The target is a VRR-NUC domain-containing protein from an unclassified Lactococcus, possibly just one domain of it.

Target sequence: MIAAEKIFENKIKKYLEKNGCYFLKIMGGVPGVPNGTPDILACINGYFVGIEVKRPDGKGRVTQIQRYQLGRIEQAGGIAFIADDWEETKGTIDRIIQLSKAST

Starting nanobody (VHH), numbered sequentially along the chain: QVQLQESGGGLVQAGGSLRLSCAGSGRTYSISSMAWFRQAPGKEREFVSSIDLAVGSTVYRDSVKGRFTIARDNAANAVYLQMNSLKPEDTAVYYCAAKTFGSLHFYWGQGTQVTVSS

Computed backbone of the complex, before any changes:
């Protein structure tokens, strides 16, 4: 049985692949990975993007350490967001794809 | 790390129209949504309208529905509020606001005065 969050995360991964984005799935609780590291780290249109994946039913919680890690990415000039709705997540990825390229 | 500047306010007769603009500078690529708020003298700041920059969905305060339209100019990193059929009760300082993805930061402009004479 696949949890709703994992099904949603797989949908995000497939969409990133479809759009030619490079990404890594980050496994929590392993040595060398700081607590609160976003579930997906991606390169989209040249931007470093951190994606914290939550249940699309609105029952997921974003912890303080997760918000801290997302904030560090943003402070460094990357993009960081919480994915908890497919239409909003798809729209966010599409918008990043349409930005002026980070390397130009 | 985002700066917002409103423009387009002024004095207009009841029934008239104004178009407010909000231009963003700095790390505007990190902005997930933008909104308009307003504050009349002696009153609390109140929500007027918002737009989600990813999906384009809009929300309006009930008292402005059908009269005000919020829109995004994709090319200009700007948000507009078209205000039609203006009433004296619309008189206020109008503020542009923006939030980053995940609501990590929230930014305000300095405001622009809208005065509707009867």
């Amino acid at each position: 049985m696949i949890a709703a969050e994992k099904i949603f995360e797989n949908k995000i991964k497939k969409y990133l692949e479809k759009n030619g984005c490079y990404f890594l799935k980050i496994m929590g609780g392993v040595p060398g990975v700081p607590n609160g590291t976003p579930d997906i780290l991606a390169c989209i249109n040249g931007y470093f993007v951190g994606i914290e994946v939550k249940r699309p039913d609105g029952k997921g919680r974003v912890t303080q350490i997760q918000r801290y890690q997302l904030g560090r990415i943003e402070q460094a000039g990357g993009i960081a967001f919480i994915a908890d709705d497919w239409e909003e997540t798809k729209g966010t990825i599409d918008r990043i794809i349409q930005l002026s390229k980070a390397s130009t | 790390q985002v700066q917002l500047q409103e423009s387009g306010g002024g004095l207009v007769q009841a029934g008239g129209s104004l178009r407010l603009s909000c231009a963003g500078s700095g790390r505007t690529y990190s902005i997930s949504s933008m909104a308009w708020f307003r504050q009349a003298p002696g009153k609390e700041r109140e929500f007027v309208s918002s737009i989600d920059l990813a999906v384009g969905s809009t929300v309006y305060r009930d008292s402005v529905k059908g009269r005000f339209t919020i829109a995004r100019d994709n090319a200009a990193n700007a948000v507009y509020l078209q205000m039609n059929s203006l009433k004296p009760e619309d008189t206020a300082v109008y503020y542009c606001a923006a939030k980053t993805f995940g609501s990590l930061h929230f930014y305000w402009g300095q405001g622009t005065q809208v005065t509707v004479s009867s």

All structures and effects on binding here are computed predictions, not measurements.

Step 1 mutates the binder's CDR3, F to L at position 101. The phenylalanine rests against the target's I79, F81 and T92. Predicted binding is weaker, and the starting design remains the running best. The model finds no reliable placement for the variant, so its contacts are unknown. One guess is that this version of the binder needs the larger ring to settle on that mostly hydrophobic patch.

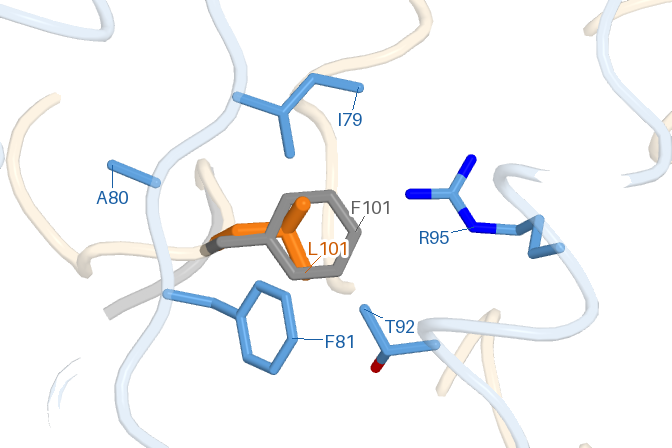
F to L at position 101 near target I79, F81 and T92, with the old side chain gray, the new one orange and the target's residues blue. Each close-up shows one of several predicted models, with close polar atoms joined by dashes; some don't hold up in repeat predictions, and the text doesn't count them.

Step 2 is S to K at position 32 in CDR1, where the serine has no consistent contact with the target. The mutation is predicted to be neutral and is not kept. The lysine only grazes the target's E88, apparently too loosely for the opposite charges to help. Meanwhile binder S30 settles against target E74, and binder H105 loses its hydrogen bond to that glutamate.

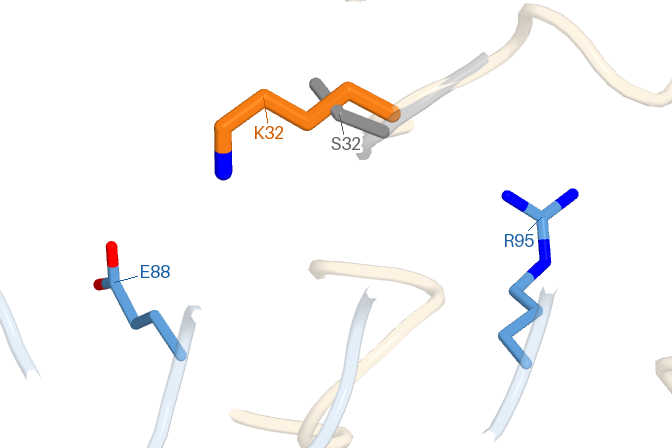
S to K at position 32, with target E88 and R95.

Step 3 tries G to Y at position 102 in CDR3. The glycine's backbone hydrogen-bonds to target R67. This variant underperforms in silico and is dropped. Its position on the target is uncertain, but a large ring may simply not fit where there was no side chain before.

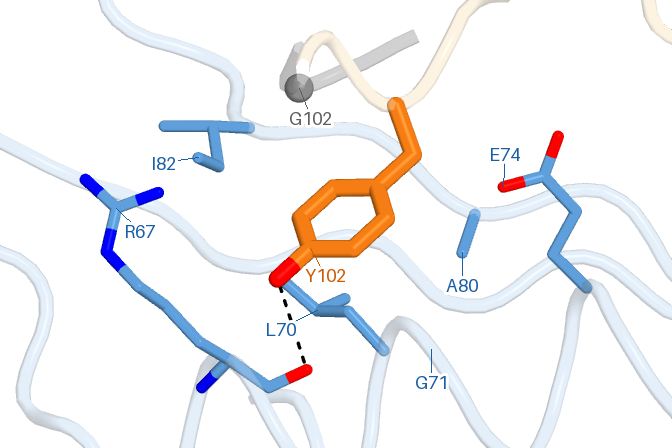
G to Y at position 102, with target R67, L70, E74 and A80.

Step 4 combines S to I at position 30, D to N at position 52 and G to S at position 102. S30 in CDR1 just brushes target E74, D52 in CDR2 sits close to the similarly negative target E88, and G102 has its backbone bond to target R67. Predicted binding is stronger, and this becomes the running best.

I30 now lies against E74, N52 hydrogen-bonds to E88, and S102 contacts target L70 while hydrogen-bonding to E74. Binder R27 loses its bond to the backbone of target Q75. Replacing aspartate with asparagine makes chemical sense, since it keeps the shape while exchanging charge repulsion for a hydrogen bond. Still, the three mutations arrive together, so none can claim the gain alone.

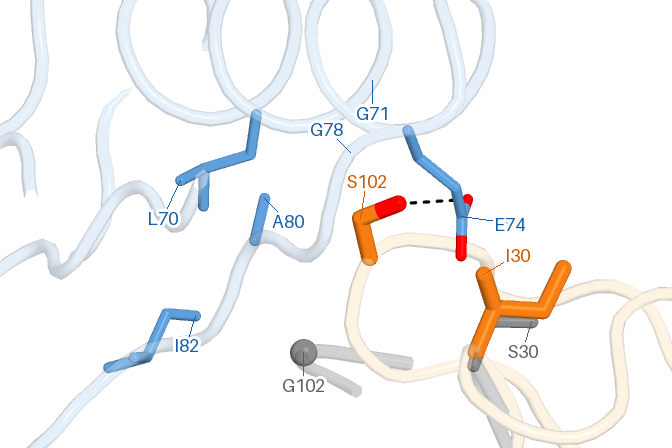
G to S at position 102 and S to I at position 30, with target L70, E74, G78 and A80.

Step 5 applies F to L at position 101 to the new running best, where the ring still contacts target I79, F81 and T92. The variant outperforms it in silico by a wide margin and takes its place.

The leucine keeps F81 and T92 but lets go of I79. Binder R27 gains hydrogen bonds to the backbone of target G77 and G78, and binder A54 meets target E88. The bonds from binder Y29 to the G77 backbone and from binder T100 to target E74 disappear. Perhaps the smaller side chain lets the loops reseat in a way that only pays off with the step 4 mutations present. Given step 1, the value of this mutation clearly depends on its background.

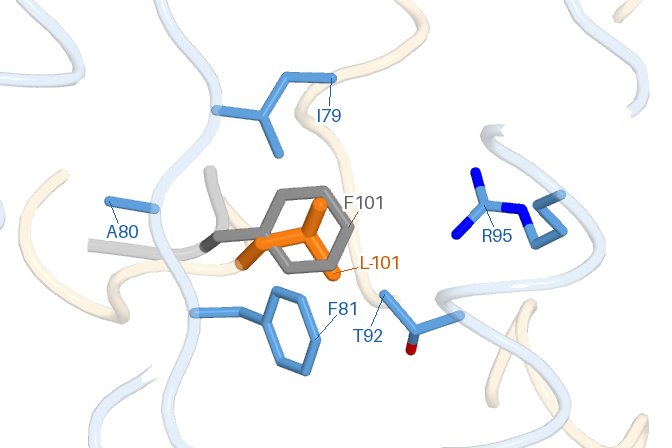
F to L at position 101 in the step 4 design, with target I79, F81 and T92.

Step 6 changes S to N at position 102. In the running best, the serine hydrogen-bonds to target E74 and sits against target A80, to which it also makes a backbone-to-backbone hydrogen bond. The mutation is predicted to be strongly deleterious and is discarded. Asparagine makes the same contacts, so they do not explain the loss. Along with the tyrosine result, it hints that space here is tight.

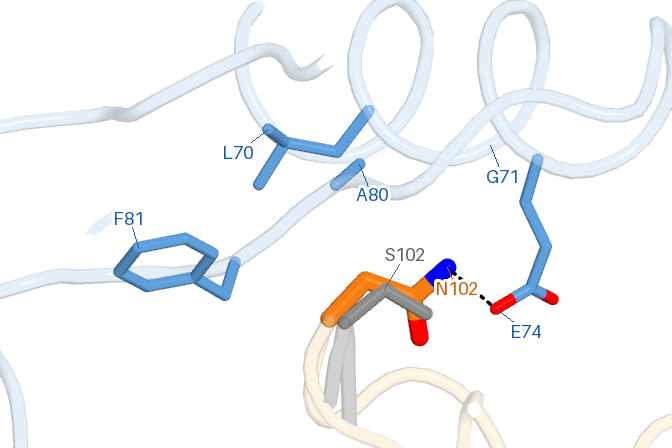
S to N at position 102, with target L70, E74 and A80.

Step 7 brings R to S at position 27, L to Y at position 53 and L to Y at position 101. R27 in CDR1 lies against target G77 and hydrogen-bonds to the backbone of E74, G77 and G78. L53 in CDR2 leans on target R95, and L101 on target F81 and T92. By the model, the variant is far less likely to bind, so the running best stands. No dependable complex emerges. Serine lacks arginine's reach, and either tyrosine could crowd its site, but these effects cannot be separated.

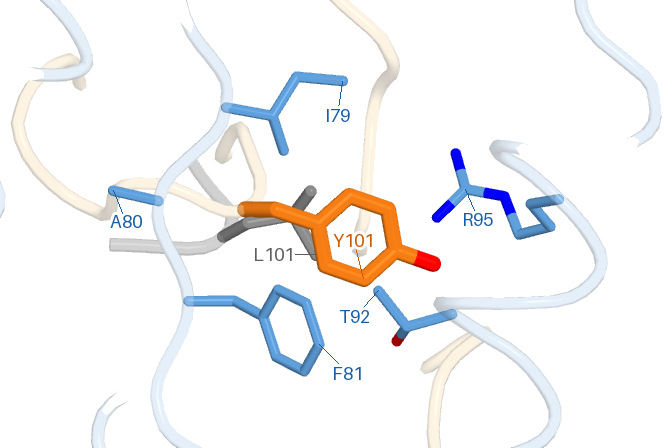
L to Y at position 101, with the variant overlaid on the earlier design's pose beside target I79, F81 and T92.

Step 8 pairs V to I at position 55 with L to F at position 101. V55 in CDR2 contacts target E87 and E88, while L101 contacts target F81 and T92. Predicted binding is weaker, and neither mutation is carried forward.

I55 only skims the glutamates. F101 regains target I79, and much of the earlier arrangement returns: binder Y29 bonds to the target's G77 backbone in place of R27, and binder T100 bonds to target E74 again. Binder A54 leaves target E88, and binder S102 shifts its packing from target A80 to L70. This resembles step 5 in reverse, which points toward the phenylalanine, though the isoleucine may contribute.

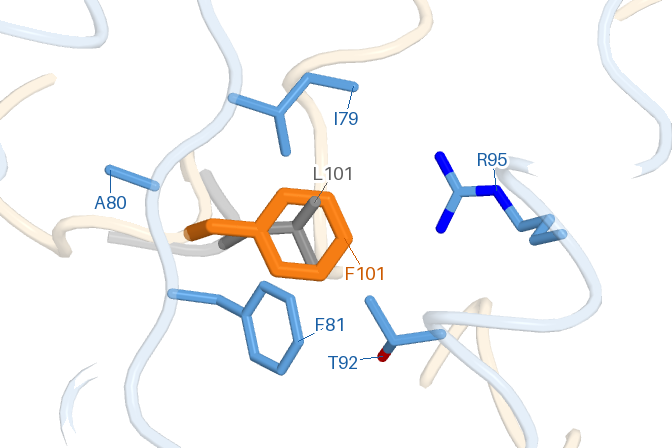
L to F at position 101, with target I79, F81 and T92.

Step 9 is T to R at position 100, a CDR3 residue in only marginal contact with target E74. The variant badly underperforms in silico and is set aside. The model cannot place it with confidence. Arginine complements glutamate in charge, but its long side chain may have no room at this point in the loop.

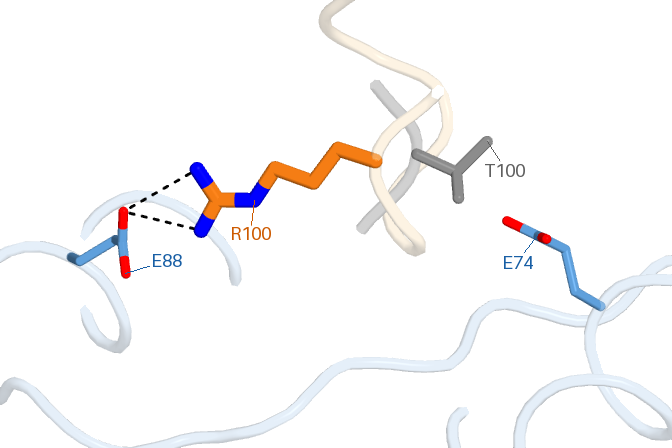
T to R at position 100, with target E74 and E88.

Step 10 makes L to S at position 53, where the leucine rests on target R95. This is predicted to be deleterious, and leucine stays. The serine hardly reaches R95. An arginine's stalk offers a nonpolar surface, which leucine presumably covers better than a short polar residue can.

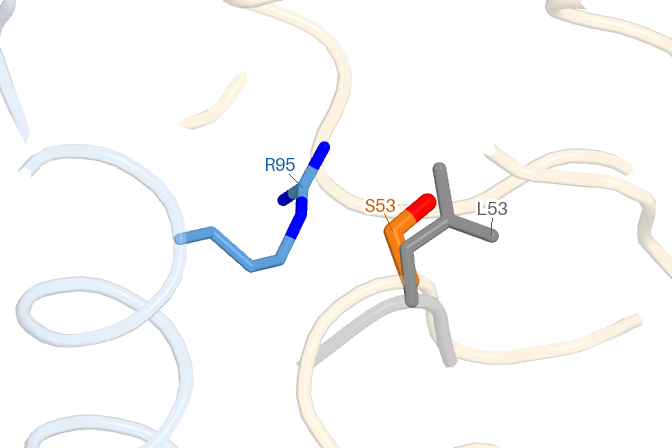
L to S at position 53, with target R95.

Step 11 tests L to W at position 53, replacing the same leucine against target R95. Predicted binding is much weaker, leaving the running best unchanged. There is no trustworthy pose to inspect. Tryptophan can stack on arginine in principle, but may be too bulky here. With serine also losing, a medium-sized nonpolar residue looks like the best fit.

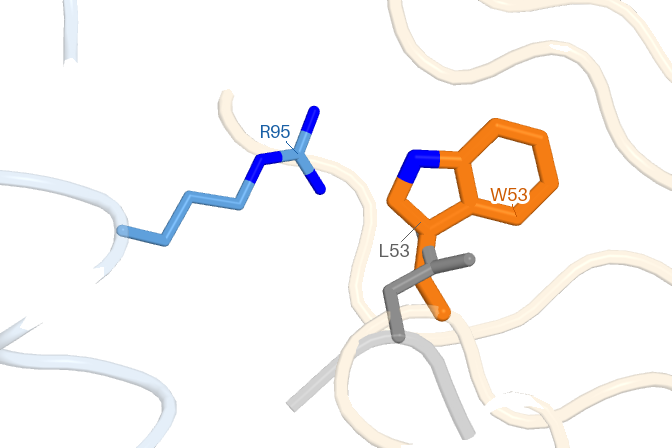
L to W at position 53, with target R95.

Step 12 introduces I to S at position 30 and V to G at position 55. I30 contacts target E74, and V55 contacts target E87 and E88. The model makes this variant much less likely to bind, and it is not kept. Its binding geometry is unresolved. Both mutations remove branched nonpolar side chains, so lost packing at either site, or both, is a plausible cause.

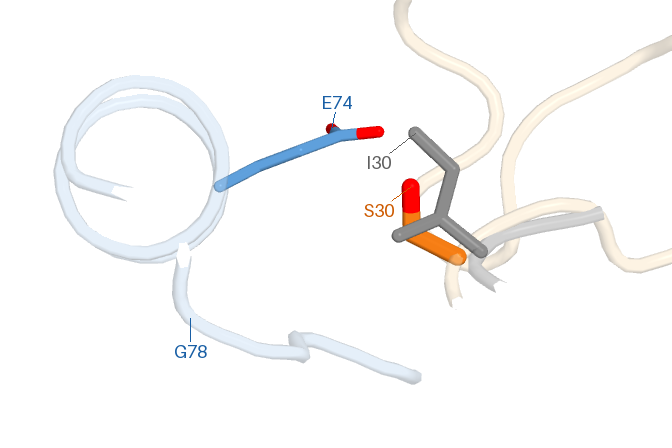
I to S at position 30, with target E74 and G78.

Step 13 groups I to K at position 30, A to V at position 54 and S to F at position 102. I30 lies on target E74, A54 on target E88 and G91, and S102 bonds to target E74 and A80. The combination is predicted to be highly deleterious and is dropped. No convincing complex forms in the model. Phenylalanine at 102 would fit the pattern of larger residues faring poorly there, but the other mutations could be responsible too.

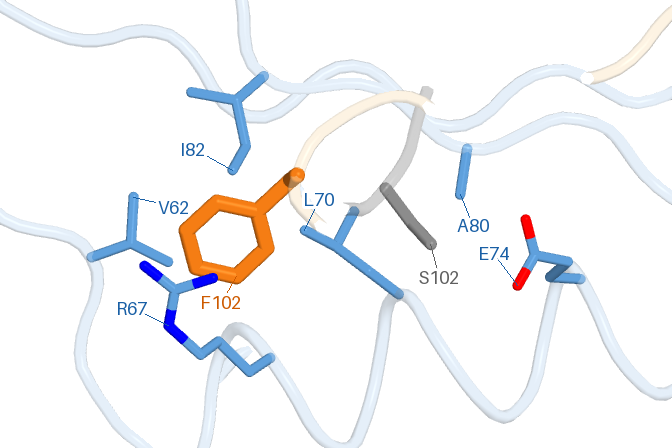
S to F at position 102, with the variant superimposed on the earlier design's pose near target R67, L70, E74 and A80.

Step 14 swaps H to F at position 105 in CDR3. The histidine makes only glancing contact with target E74. In silico, the variant underperforms heavily, so histidine is retained. The model gives no firm placement, and so light a contact does little to explain the loss. The polar ring may suit the nearby carboxylate better, or help shape the loop.

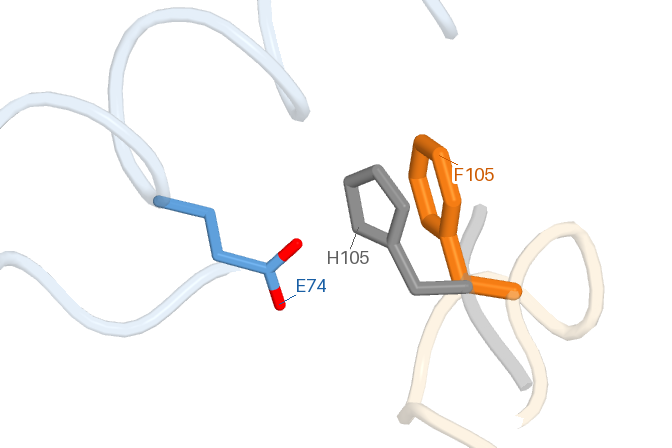
H to F at position 105, with the variant laid over the earlier design's pose next to target E74.

Step 15 joins S to K at position 32 with V to I at position 55. S32 now just brushes target R95, and V55 contacts target E87 and E88. Predicted binding is stronger, making this the running best.

K32 forms a salt bridge with E88, and I55 rests on E87. Binder N52 also packs against E88, while binder A54 withdraws from it. The lysine was neutral in step 2, when the binder still had D52. Removing that nearby negative charge, or reseating the loops, may have freed it to pair with E88. Neither mutation is tested alone in this background, so the gain belongs to the pair.

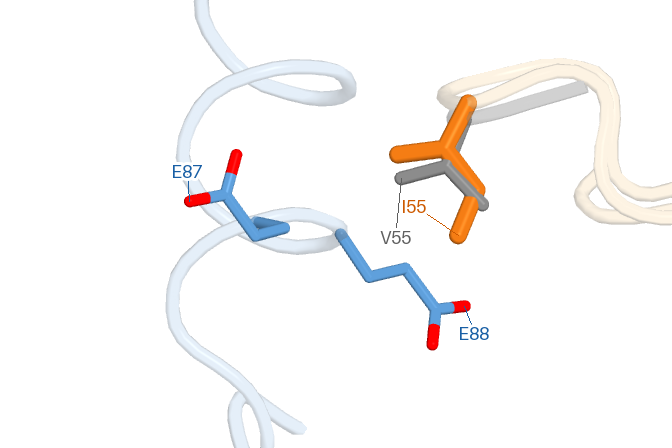
V to I at position 55, with target E87 and E88.

Step 16 is I to G at position 55, replacing the side chain that lies on target E87. By the model, binding becomes far less likely, and isoleucine stays. Glycine makes no lasting contact with the target. The likely cost is lost packing on the glutamate's nonpolar stem, perhaps with added flexibility in CDR2.

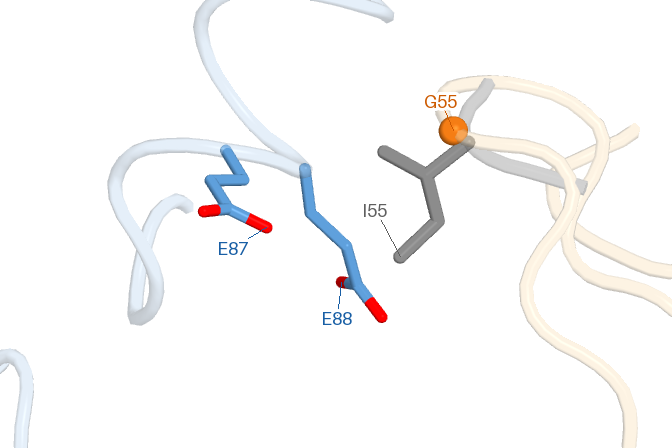
I to G at position 55, with target E87 and E88.

Step 17 changes K to F at position 32, where the lysine is salt-bridged to target E88. The mutation is predicted to be severely deleterious and is discarded. Phenylalanine still contacts E88, as do binder A54 and I55 now, but binder N52 stops packing there and binder L104 loses target L70. Covering a carboxylate with a nonpolar ring seems a poor substitute for pairing its charge.

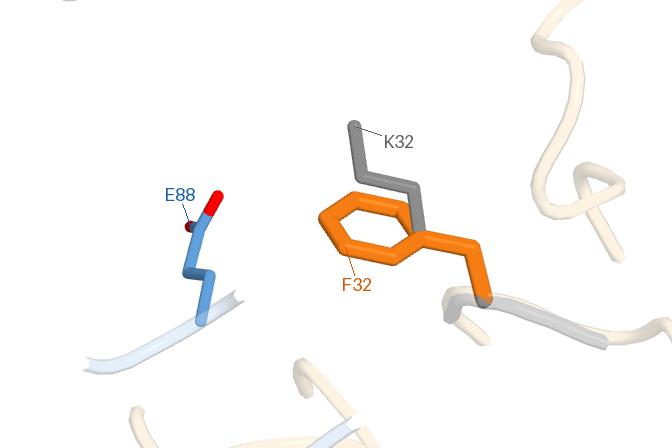
K to F at position 32, with target E88.

Step 18 combines I to R at position 55, T to Y at position 100 and L to D at position 101. I55 contacts target E87, T100 grazes target E74, and L101 sits on target F81 and T92. Predicted binding is far weaker, and the running best holds. The model settles on no reliable arrangement. Aspartate on a largely nonpolar patch is an obvious suspect, as is extra bulk at 100, but neither is isolated.

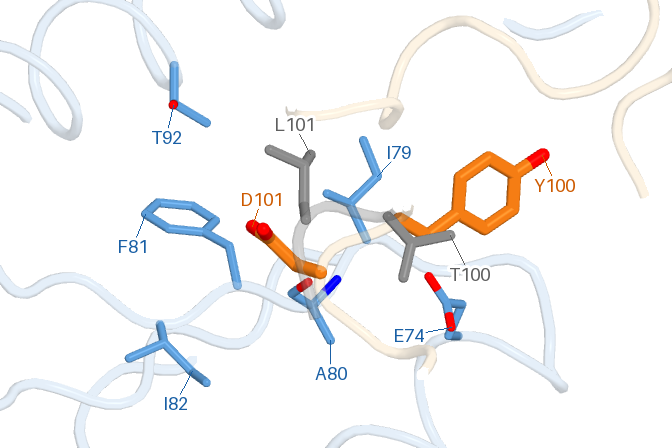
L to D at position 101 and T to Y at position 100, with the variant overlaid on the earlier design's pose near target E74, F81 and T92.

The overall best is the step 15 design, with a confidently modelled interface and much stronger predicted binding than the start. It carries I30, K32, N52, I55, L101 and S102.

Final sequence: QVQLQESGGGLVQAGGSLRLSCAGSGRTYIIKSMAWFRQAPGKEREFVSSINLAIGSTVYRDSVKGRFTIARDNAANAVYLQMNSLKPEDTAVYYCAAKTLSSLHFYWGQGTQVTVSS

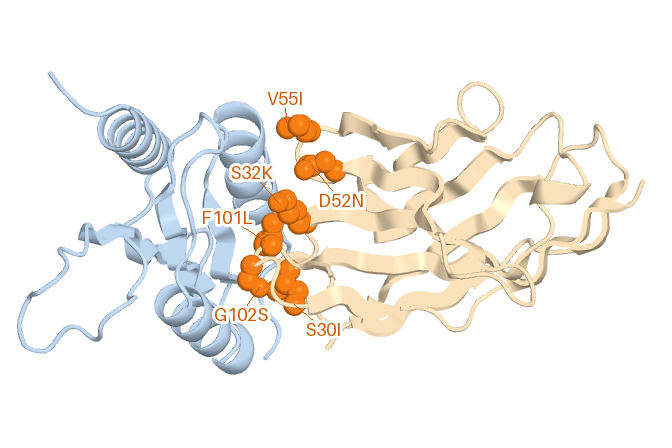
The whole final complex, with the target pale blue, the binder pale orange and the side chains that differ from the start as orange spheres.

For this target, the predictions favor nonpolar packing in the middle of the site, flanked by polar partners for its glutamates. Binder L101 covers target F81 and T92, and is preferred over phenylalanine once I30, N52 and S102 are present. Binder 102 does best as a small serine, bonding to target E74 and the A80 backbone. Around target E88, the favored combination is positive K32 with neutral, hydrogen-bonding N52. Branched nonpolar side chains at binder 30 and 55 rest on target E74 and E87.

Several original binder residues also carry the modelled interface, though none is tested alone. R27 bonds to the target backbone at E74, G77 and G78, Y29 lies on target Y47, I79 and L99, and I31's backbone bonds to target R95. A54 meets target G91, and L104 covers target R67 and L70.

The predictions also favor keeping L53, T100 and H105, although none is a prominent contact in the final complex. They argue against anything larger than serine at 102, arginine at 100, phenylalanine at 32 or 105, glycine at 55, and serine or tryptophan at 53.